Client: The target is ApaG, a Co2+/Mg2+ efflux protein from Bacteroidota, and the binder is a nanobody.

The target sequence is MKLARQISSIQVSAKVEYLFAQSIPDQHQFVFKYTISIFNGSLEYITIWSREWTITDAVGKTLFVKGAGIVGQTPCIAPGSTHTYSSFCNFSTEWGRMRGCYWATDASGASVKIDIPAFLLHSVALLN

The starting nanobody is EVQLVESGGGLVQAGGSLRLSCVASGITVGTEALAWYRQPPGNERDWVATIFGNRAKYADSVKGRFTVSRDNAKNTLYLQMNSLEPEDTATYYCWDMLNDIWGQGTLVTVSS

The predicted pose of the binder on its target:
């Protein structure tokens, strides 16, 4: 197993939207759309092969997810470019947290770990 | 960085009350989701309560007896524990959900 290097020139951000029409609060179903932007500030192409998520709800219950690709693809991100995608997460509580990482390869084929900073997911109703 | 320090633990008789404090210090932007956990002697950490904004959720074992609250001016999370039972004996920890940061814990012992 080769150690994966961290690359600080790759920046990951998340934007969250609560999907009111797809949520059924009476059945403890809270659906969120999250949009991830991955900026490659490095000088080389980066190809993402897999993701890992740690998902924690409001009652402390944690779920770990690992999977190949992102939304069925293995994007190759050019220097200075951004890859953006959206996906969905269903929570049993009105708020929660997601964090994780992507596993990628650089232009030389070496393993790269890209951290996904933690972000909170919550419905607008919690603002009152 | 965020640091959490619990206090207020001690020895109390069954039926008694105790209030725990968790003071957050350092850079605390986004500490909206905070929780209490407890670890009974020889057991795993159990979730007790979570607060987000003005909303709180509680474990079934403490509903009606425990109340979580916060004082944002003091960056302090509180746990008011009433009608304490020997089963509540544990080290109590606070947890910052966003930053995944734990305090060192404060011991509560409930004697029968």
């Amino acid at each position: 197993m080769k150690l994966a290097r961290q690359i600080s020139s790759i920046q990951v951000s998340a934007k969250v939207e609560y999907l009111f029409a797809q949520s059924i609060p009476d059945q403890h179903q809270f659906v969120f759309k999250y949009t991830i932007s991955i900026f490659n500030g490095s000088l080389e192409y980066i190809t993402i092969w897999s993701r890992e998520w740690t998902i924690t709800d409001a009652v402390g219950k944690t779920l770990f997810v690992k999977g190949a690709g992102i939304v069925g693809q293995t994007p190759c991100i050019a220097p200075g470019s951004t890859h953006t995608y959206s996906s969905f997460c269903n929570f049993s509580t009105e708020w929660g947290r997601m964090r994780g990482c992507y596993w990628a390869t650089d232009a030389s084929g070496a393993s790269v770990k890209i951290d996904i900073p933690a972000f909170l997911l919550h419905s607008v109703a919690l603002l009152n | 960085e965020v640091q959490l320090v619990e206090s207020g633990g001690g020895l109390v008789q069954a039926g008694g009350s105790l209030r725990l404090s968790c003071v957050a210090s350092g850079i605390t932007v986004g500490t909206e989701a905070l929780a209490w956990y407890r670890q009974p002697p020889g057991n795993e950490r159990d979730w007790v309560a979570t607060i987000f904004g003005n909303r709180a959720k509680y474990a079934d074992s403490v509903k009606g007896r425990f109340t979580v609250s916060r004082d944002n001016a003091k960056n302090t999370l509180y746990l008011q524990m009433n009608s304490l039972e020997p089963e509540d004996t544990a080290t109590y920890y606070c947890w910052d959900m966003l930053n995944d940061i734990w305090g060192q814990g404060t011991l509560v012992t409930v004697s029968s």

Where is the site?

Consultant: It spans strands and loops of the target, mainly Thr56 to Gly60, Thr93 to Arg99, and Ala118 to the C-terminus. Numbering runs sequentially along each chain, without an antibody scheme. All structures and binding outcomes here are computed predictions, not laboratory measurements.

Client: What happens with Lys57Gln in the nanobody's CDR2 and Met97Leu in CDR3?

Consultant: The pair is predicted to destabilize the complex severely. Binder Lys57 lies against target Ala58, Val59 and Thr93 and forms a salt bridge with Glu94. Binder Met97 touches target Thr56, Trp95 and Arg97, with a backbone hydrogen bond to the last. The mutant has no reliable pose. Losing the charge or branching the methionine position could each be responsible.

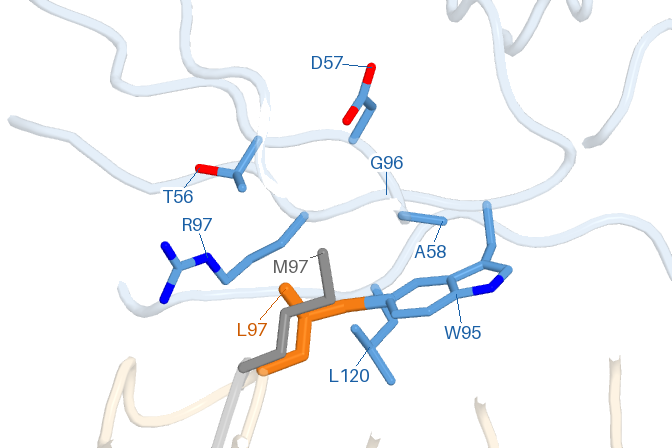
Met97Leu is shown near target Thr56, Trp95 and Arg97, with the old side chain gray, the new one orange and target residues blue. In every panel, a dashed line is a polar contact in that particular model; the text counts only contacts that most of the models share.

Client: And Asn99Arg in CDR3?

Consultant: It is predicted to be beneficial, and this mutant becomes the template, the design on which further substitutions are made. Neither side chain keeps a steady contact with the target, so the contacts do not explain the gain.

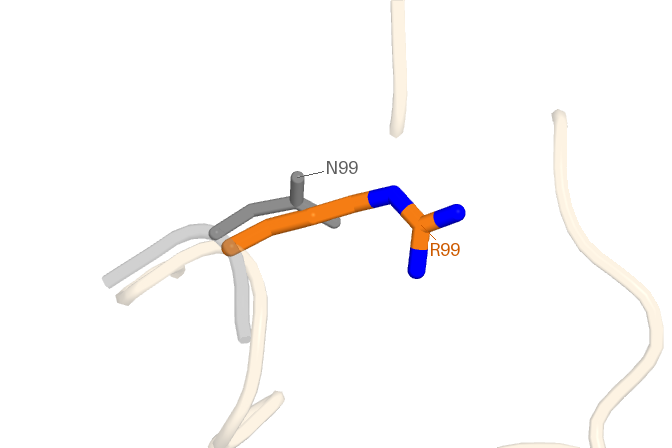
Asn99Arg is shown with no target residue near enough to draw.

Client: How about Ile51Asn in CDR2 with Leu98Phe in CDR3?

Consultant: This is expected to be a much weaker binder than the template. Binder Ile51 only grazes target Trp95, whereas binder Leu98 rests on a hydrophobic patch of target Ala118, Phe119 and Leu120. The mutant cannot be placed with confidence. A ring may crowd that patch, or the polar asparagine may unsettle CDR2.

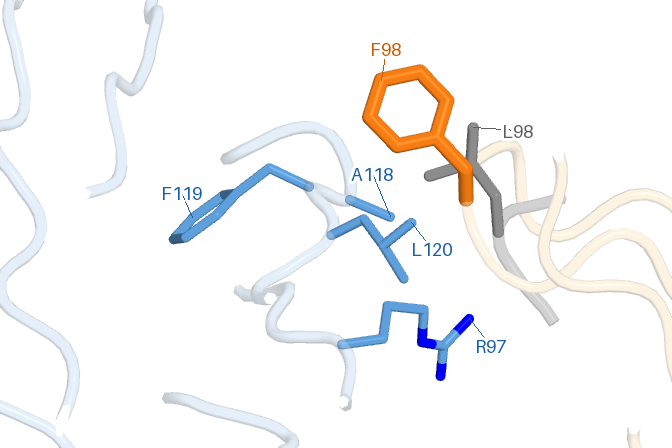
Leu98Phe appears beside target Arg97, Ala118, Phe119 and Leu120.

Client: What if Leu98Phe comes with Asp100Tyr, also in CDR3?

Consultant: The modelled interface deteriorates sharply, leaving no dependable pose. Binder Asp100 sits at the edge of target Arg97 and Arg99, so tyrosine removes a negative charge near two positive ones. Leu98Phe is common to both poor results, which makes it a suspect without isolating it.

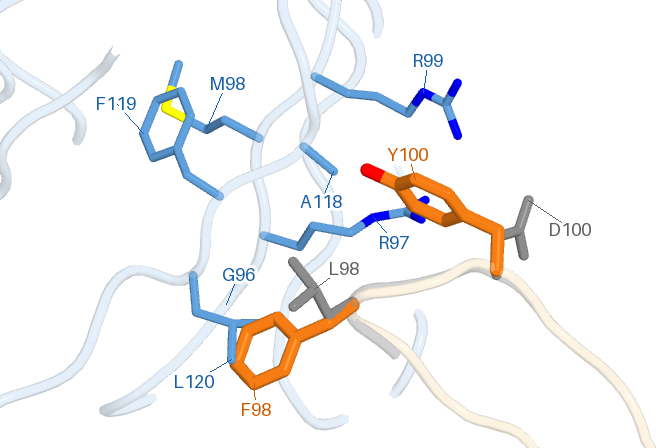
Leu98Phe and Asp100Tyr are overlaid on the template's pose, near target Arg97, Arg99 and Ala118 to Leu120.

Client: What do Thr50Asp and Ile51Leu do in CDR2?

Consultant: Together they are predicted to be strongly deleterious. Binder Thr50 hydrogen bonds to the backbone of target Ala58 and lies against that residue and target Trp95, while binder Ile51 hardly participates. No convincing pose emerges for the mutant. Aspartate may be costly because it puts a charge in a snug, largely nonpolar spot.

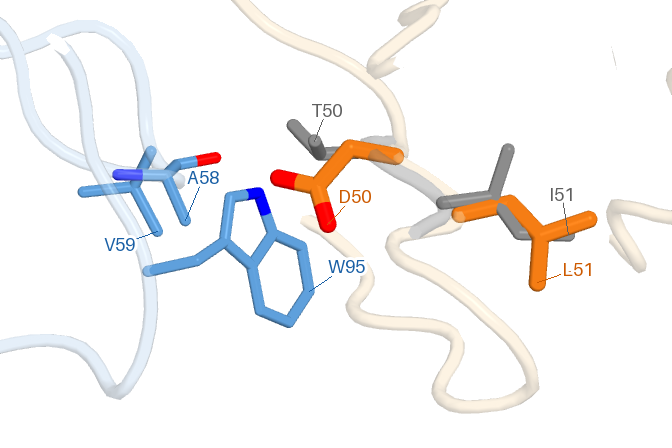
Thr50Asp and Ile51Leu are laid onto the template's pose beside target Ala58, Val59 and Trp95.

Client: And Thr50Leu alone?

Consultant: It is predicted to destabilize the complex greatly, again with no trustworthy pose. Leucine is larger than threonine and has no hydroxyl to offer the backbone of target Ala58. This suggests the position needs small size, neutral hydrogen bonding, or both.

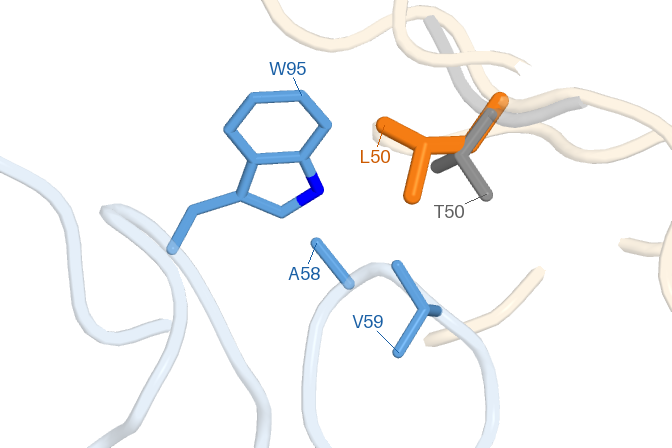
Thr50Leu is superimposed on the template's pose, with target Ala58, Val59 and Trp95.

Client: What about Met97Leu with Asp100Asn?

Consultant: A far weaker binder is expected. In the template, Met97 runs along target Thr56, Asp57, Gly96 and Arg97, but the mutant's placement is uncertain. Leucine may fit that surface poorly, and asparagine removes the charge near the target arginines. Their effects cannot be separated here.

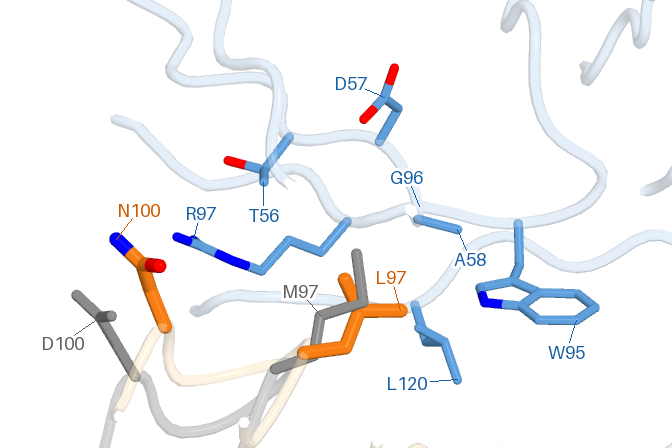
The Met97Leu and Asp100Asn mutant is shown with target Thr56 to Ala58 and Trp95 to Arg97.

Client: How does Arg55Leu in CDR2 fare with Leu98Ala?

Consultant: The pair is predicted to be about neutral, so the template stays. Binder Arg55 touches target Trp95 and Leu126, while leucine touches Trp95 and Val124. Alanine scarcely reaches the target patch that binder Leu98 covers. Elsewhere, binder Phe52 gains target Val124, binder Thr50 stops packing against target Ala58, and binder Met97 loses its backbone hydrogen bond. Gains and losses may cancel.

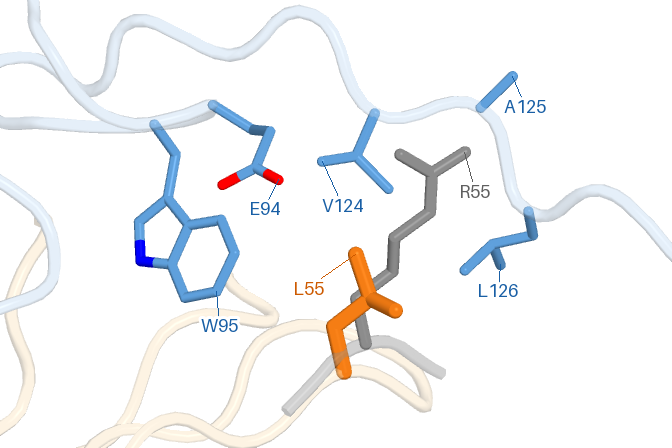
Arg55Leu is shown near target Trp95, Val124 and Leu126.

Client: What does Met97Trp do by itself?

Consultant: The modelled interface deteriorates badly. Tryptophan keeps methionine's contacts and backbone hydrogen bond and adds target Ala58 and Leu120. However, binder Thr50 loses its packing against that same Ala58, and Ala33 in the binder's CDR1 loses target Leu120. The double ring may displace its neighbours, so extra contacts at one residue need not help the whole.

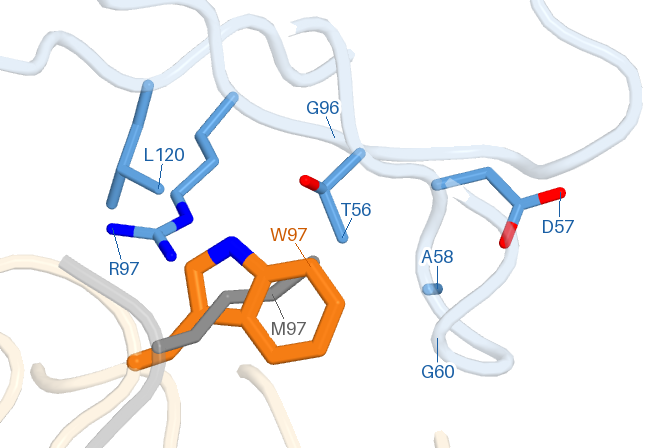
Met97Trp appears among target Thr56, Ala58, Arg97 and Leu120.

Client: And Arg55Ile with Leu98Ile?

Consultant: They are predicted to be highly deleterious. Without a credible pose, nothing shows what replaces the contacts of binder Arg55 with target Trp95 and Leu126, or of binder Leu98 with the hydrophobic patch. Isoleucine branches close to the backbone, which might distort either loop.

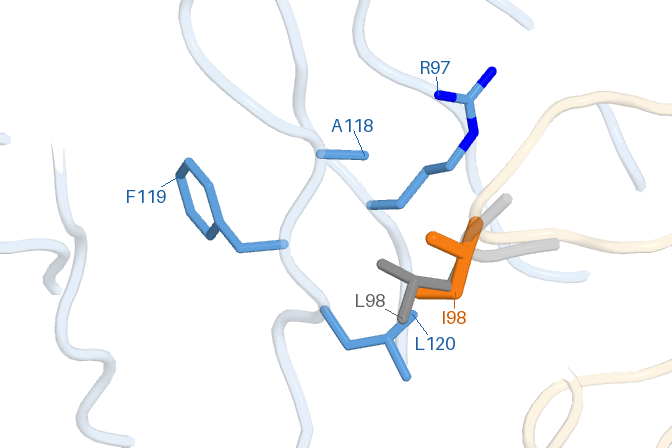
Leu98Ile is shown beside target Arg97, Ala118, Phe119 and Leu120.

Client: What about Thr50Ile and Phe52Tyr, both in CDR2?

Consultant: This mutant is expected to bind much more weakly, and its pose is unresolved. Binder Phe52 nestles against target Trp95, His122 and Leu126, where an added hydroxyl might be hard to accommodate. Yet isoleucine, like leucine, enlarges binder position 50 and removes its hydroxyl, which could be enough alone.

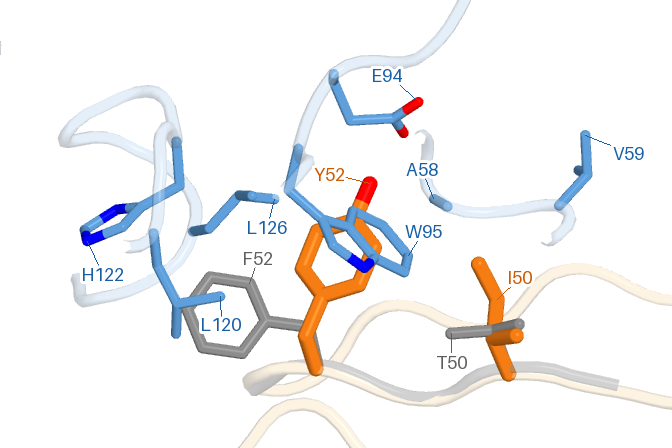
Phe52Tyr and Thr50Ile are overlaid on the template's pose near target Ala58, Trp95, His122 and Leu126.

Client: What happens with just Arg55Trp?

Consultant: It is predicted to destabilize the complex heavily. Tryptophan retains target Trp95 and Leu126 and adds Val124, but binder Ala33 loses target Leu120. Its bulk may shift the nanobody, although these modest contact changes hardly explain so large a drop.

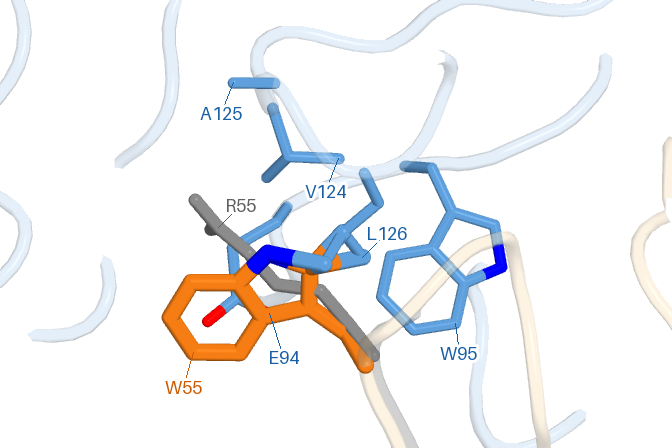
Arg55Trp is drawn with target Glu94, Trp95 and Val124 to Leu126.

Client: How about Phe52Val with Met97Phe?

Consultant: The modelled interface deteriorates drastically, and no reliable pose remains. Valine removes the binder ring that meets target Trp95, His122 and Leu126, while phenylalanine puts a rigid ring where methionine meets target Thr56 and Arg97. This pair alone cannot tell us which matters.

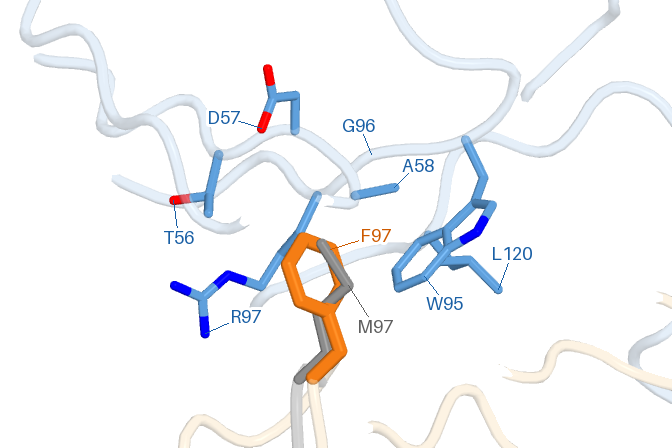
Met97Phe is shown near target Thr56, Ala58, Trp95 and Arg97.

Client: And Trp95Asp, in the binder's own CDR3?

Consultant: That is expected to give a weaker binder. The tryptophan brushes target Thr56 and Arg97, whereas aspartate makes no lasting contact, though binder Phe52 gains target Val124. The ring may help support CDR3, since its light contacts explain little.

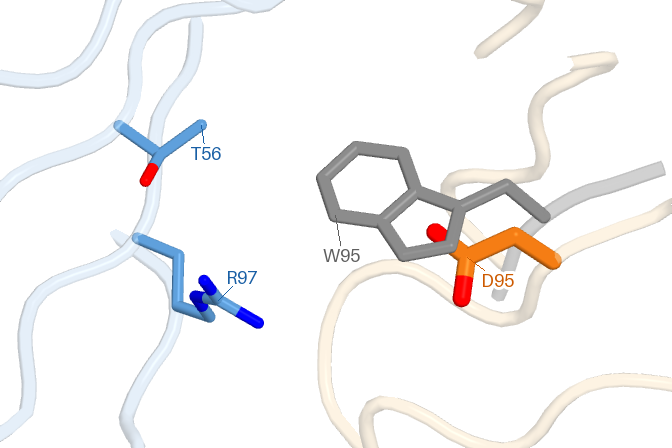
Binder Trp95Asp appears beside target Thr56 and Arg97.

Client: What do Arg55Asn and Asp100Glu do?

Consultant: They are predicted to stabilize the complex, and both join Asn99Arg in the template. Where aspartate only skims target Arg97 and Arg99, glutamate lies against both and forms salt bridges with them, plausibly because its extra methylene provides the reach. Binder Asn55 keeps target Trp95 and trades Leu126 for Val124. The salt bridges are an attractive explanation, but the gain belongs to the pair.

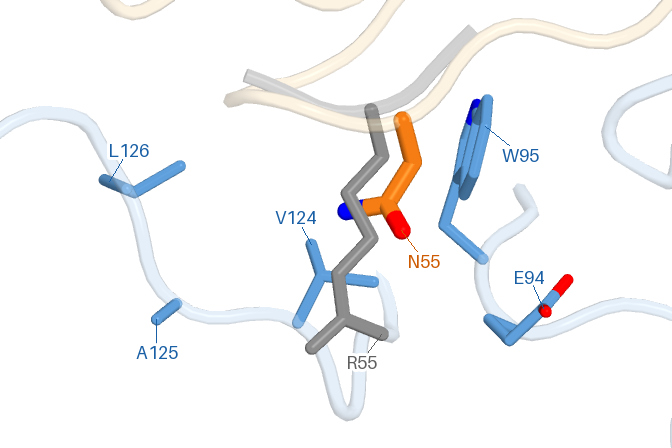
Arg55Asn is shown with target Glu94, Trp95, Val124 and Leu126.

Client: What about Asn55Met with Met97Phe?

Consultant: The modelled interface improves, and both substitutions are kept. Binder Met55 retains target Trp95 and Val124 and adds Glu94. In the template, Met97 touches target Ala58, Trp95, Gly96, Arg97 and Leu120. Phenylalanine preserves these and the backbone hydrogen bond while also reaching Thr56 and Asp57. Binder Phe52 gains target Leu120 and binder Leu98 gains target Arg97, though binder Thr50 no longer packs against target Ala58.

A single ring may fill this space without tryptophan's crowding. Its earlier poor showing could reflect Phe52Val or the different template, and neither substitution here is isolated.

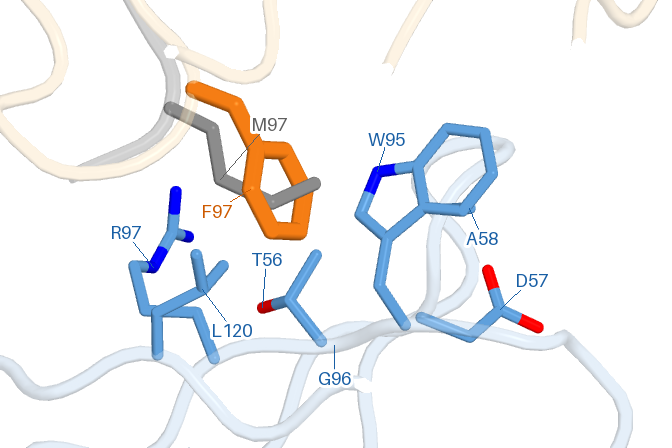
Met97Phe is drawn among target Thr56 to Ala58, Trp95 to Arg97, and Leu120.

Client: Which design comes out best overall?

Consultant: That last mutant, which differs from the start by Arg55Met, Met97Phe, Asn99Arg and Asp100Glu. It is expected to be a far stronger binder than the starting nanobody, and its interface is modelled with confidence.

Its sequence is EVQLVESGGGLVQAGGSLRLSCVASGITVGTEALAWYRQPPGNERDWVATIFGNMAKYADSVKGRFTVSRDNAKNTLYLQMNSLEPEDTATYYCWDFLREIWGQGTLVTVSS

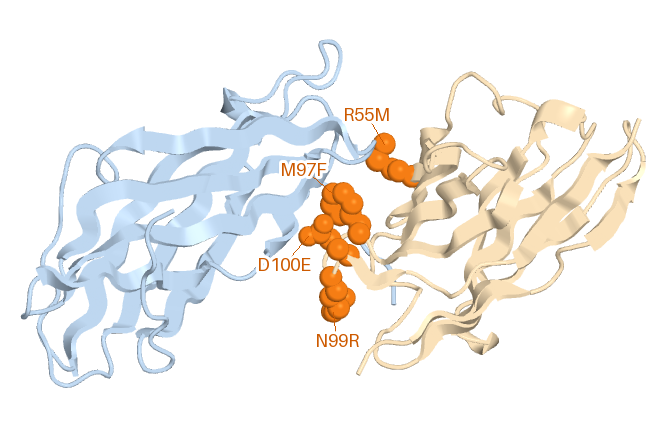
The whole final complex is shown with the target pale blue, the binder pale orange and side chains that differ from the start as orange spheres.

Client: So what does this target want from a binder?

Consultant: The predictions favor surrounding target Trp95 with close, mostly nonpolar packing, supplied by binder Ala33, Thr50, Phe52, Met55 and Phe97. Binder Leu98 covers target Ala118 to Leu120, although alanine is tolerated in one pairing, and the binder's framework Trp47 rests on target Val59. They also favor opposite charges with enough reach: binder Lys57 for target Glu94, and binder Glu100 for target Arg97 and Arg99. Arginine at binder position 99 is favored without an evident contact.

In the binder, the predictions argue most directly against tryptophan at 55 or 97, leucine at 50 and aspartate at 95. Aspartate or isoleucine at 50, leucine at 97, phenylalanine or isoleucine at 98, and loss of Phe52, Lys57 or the acid at 100 also look risky, though that evidence comes only from paired substitutions.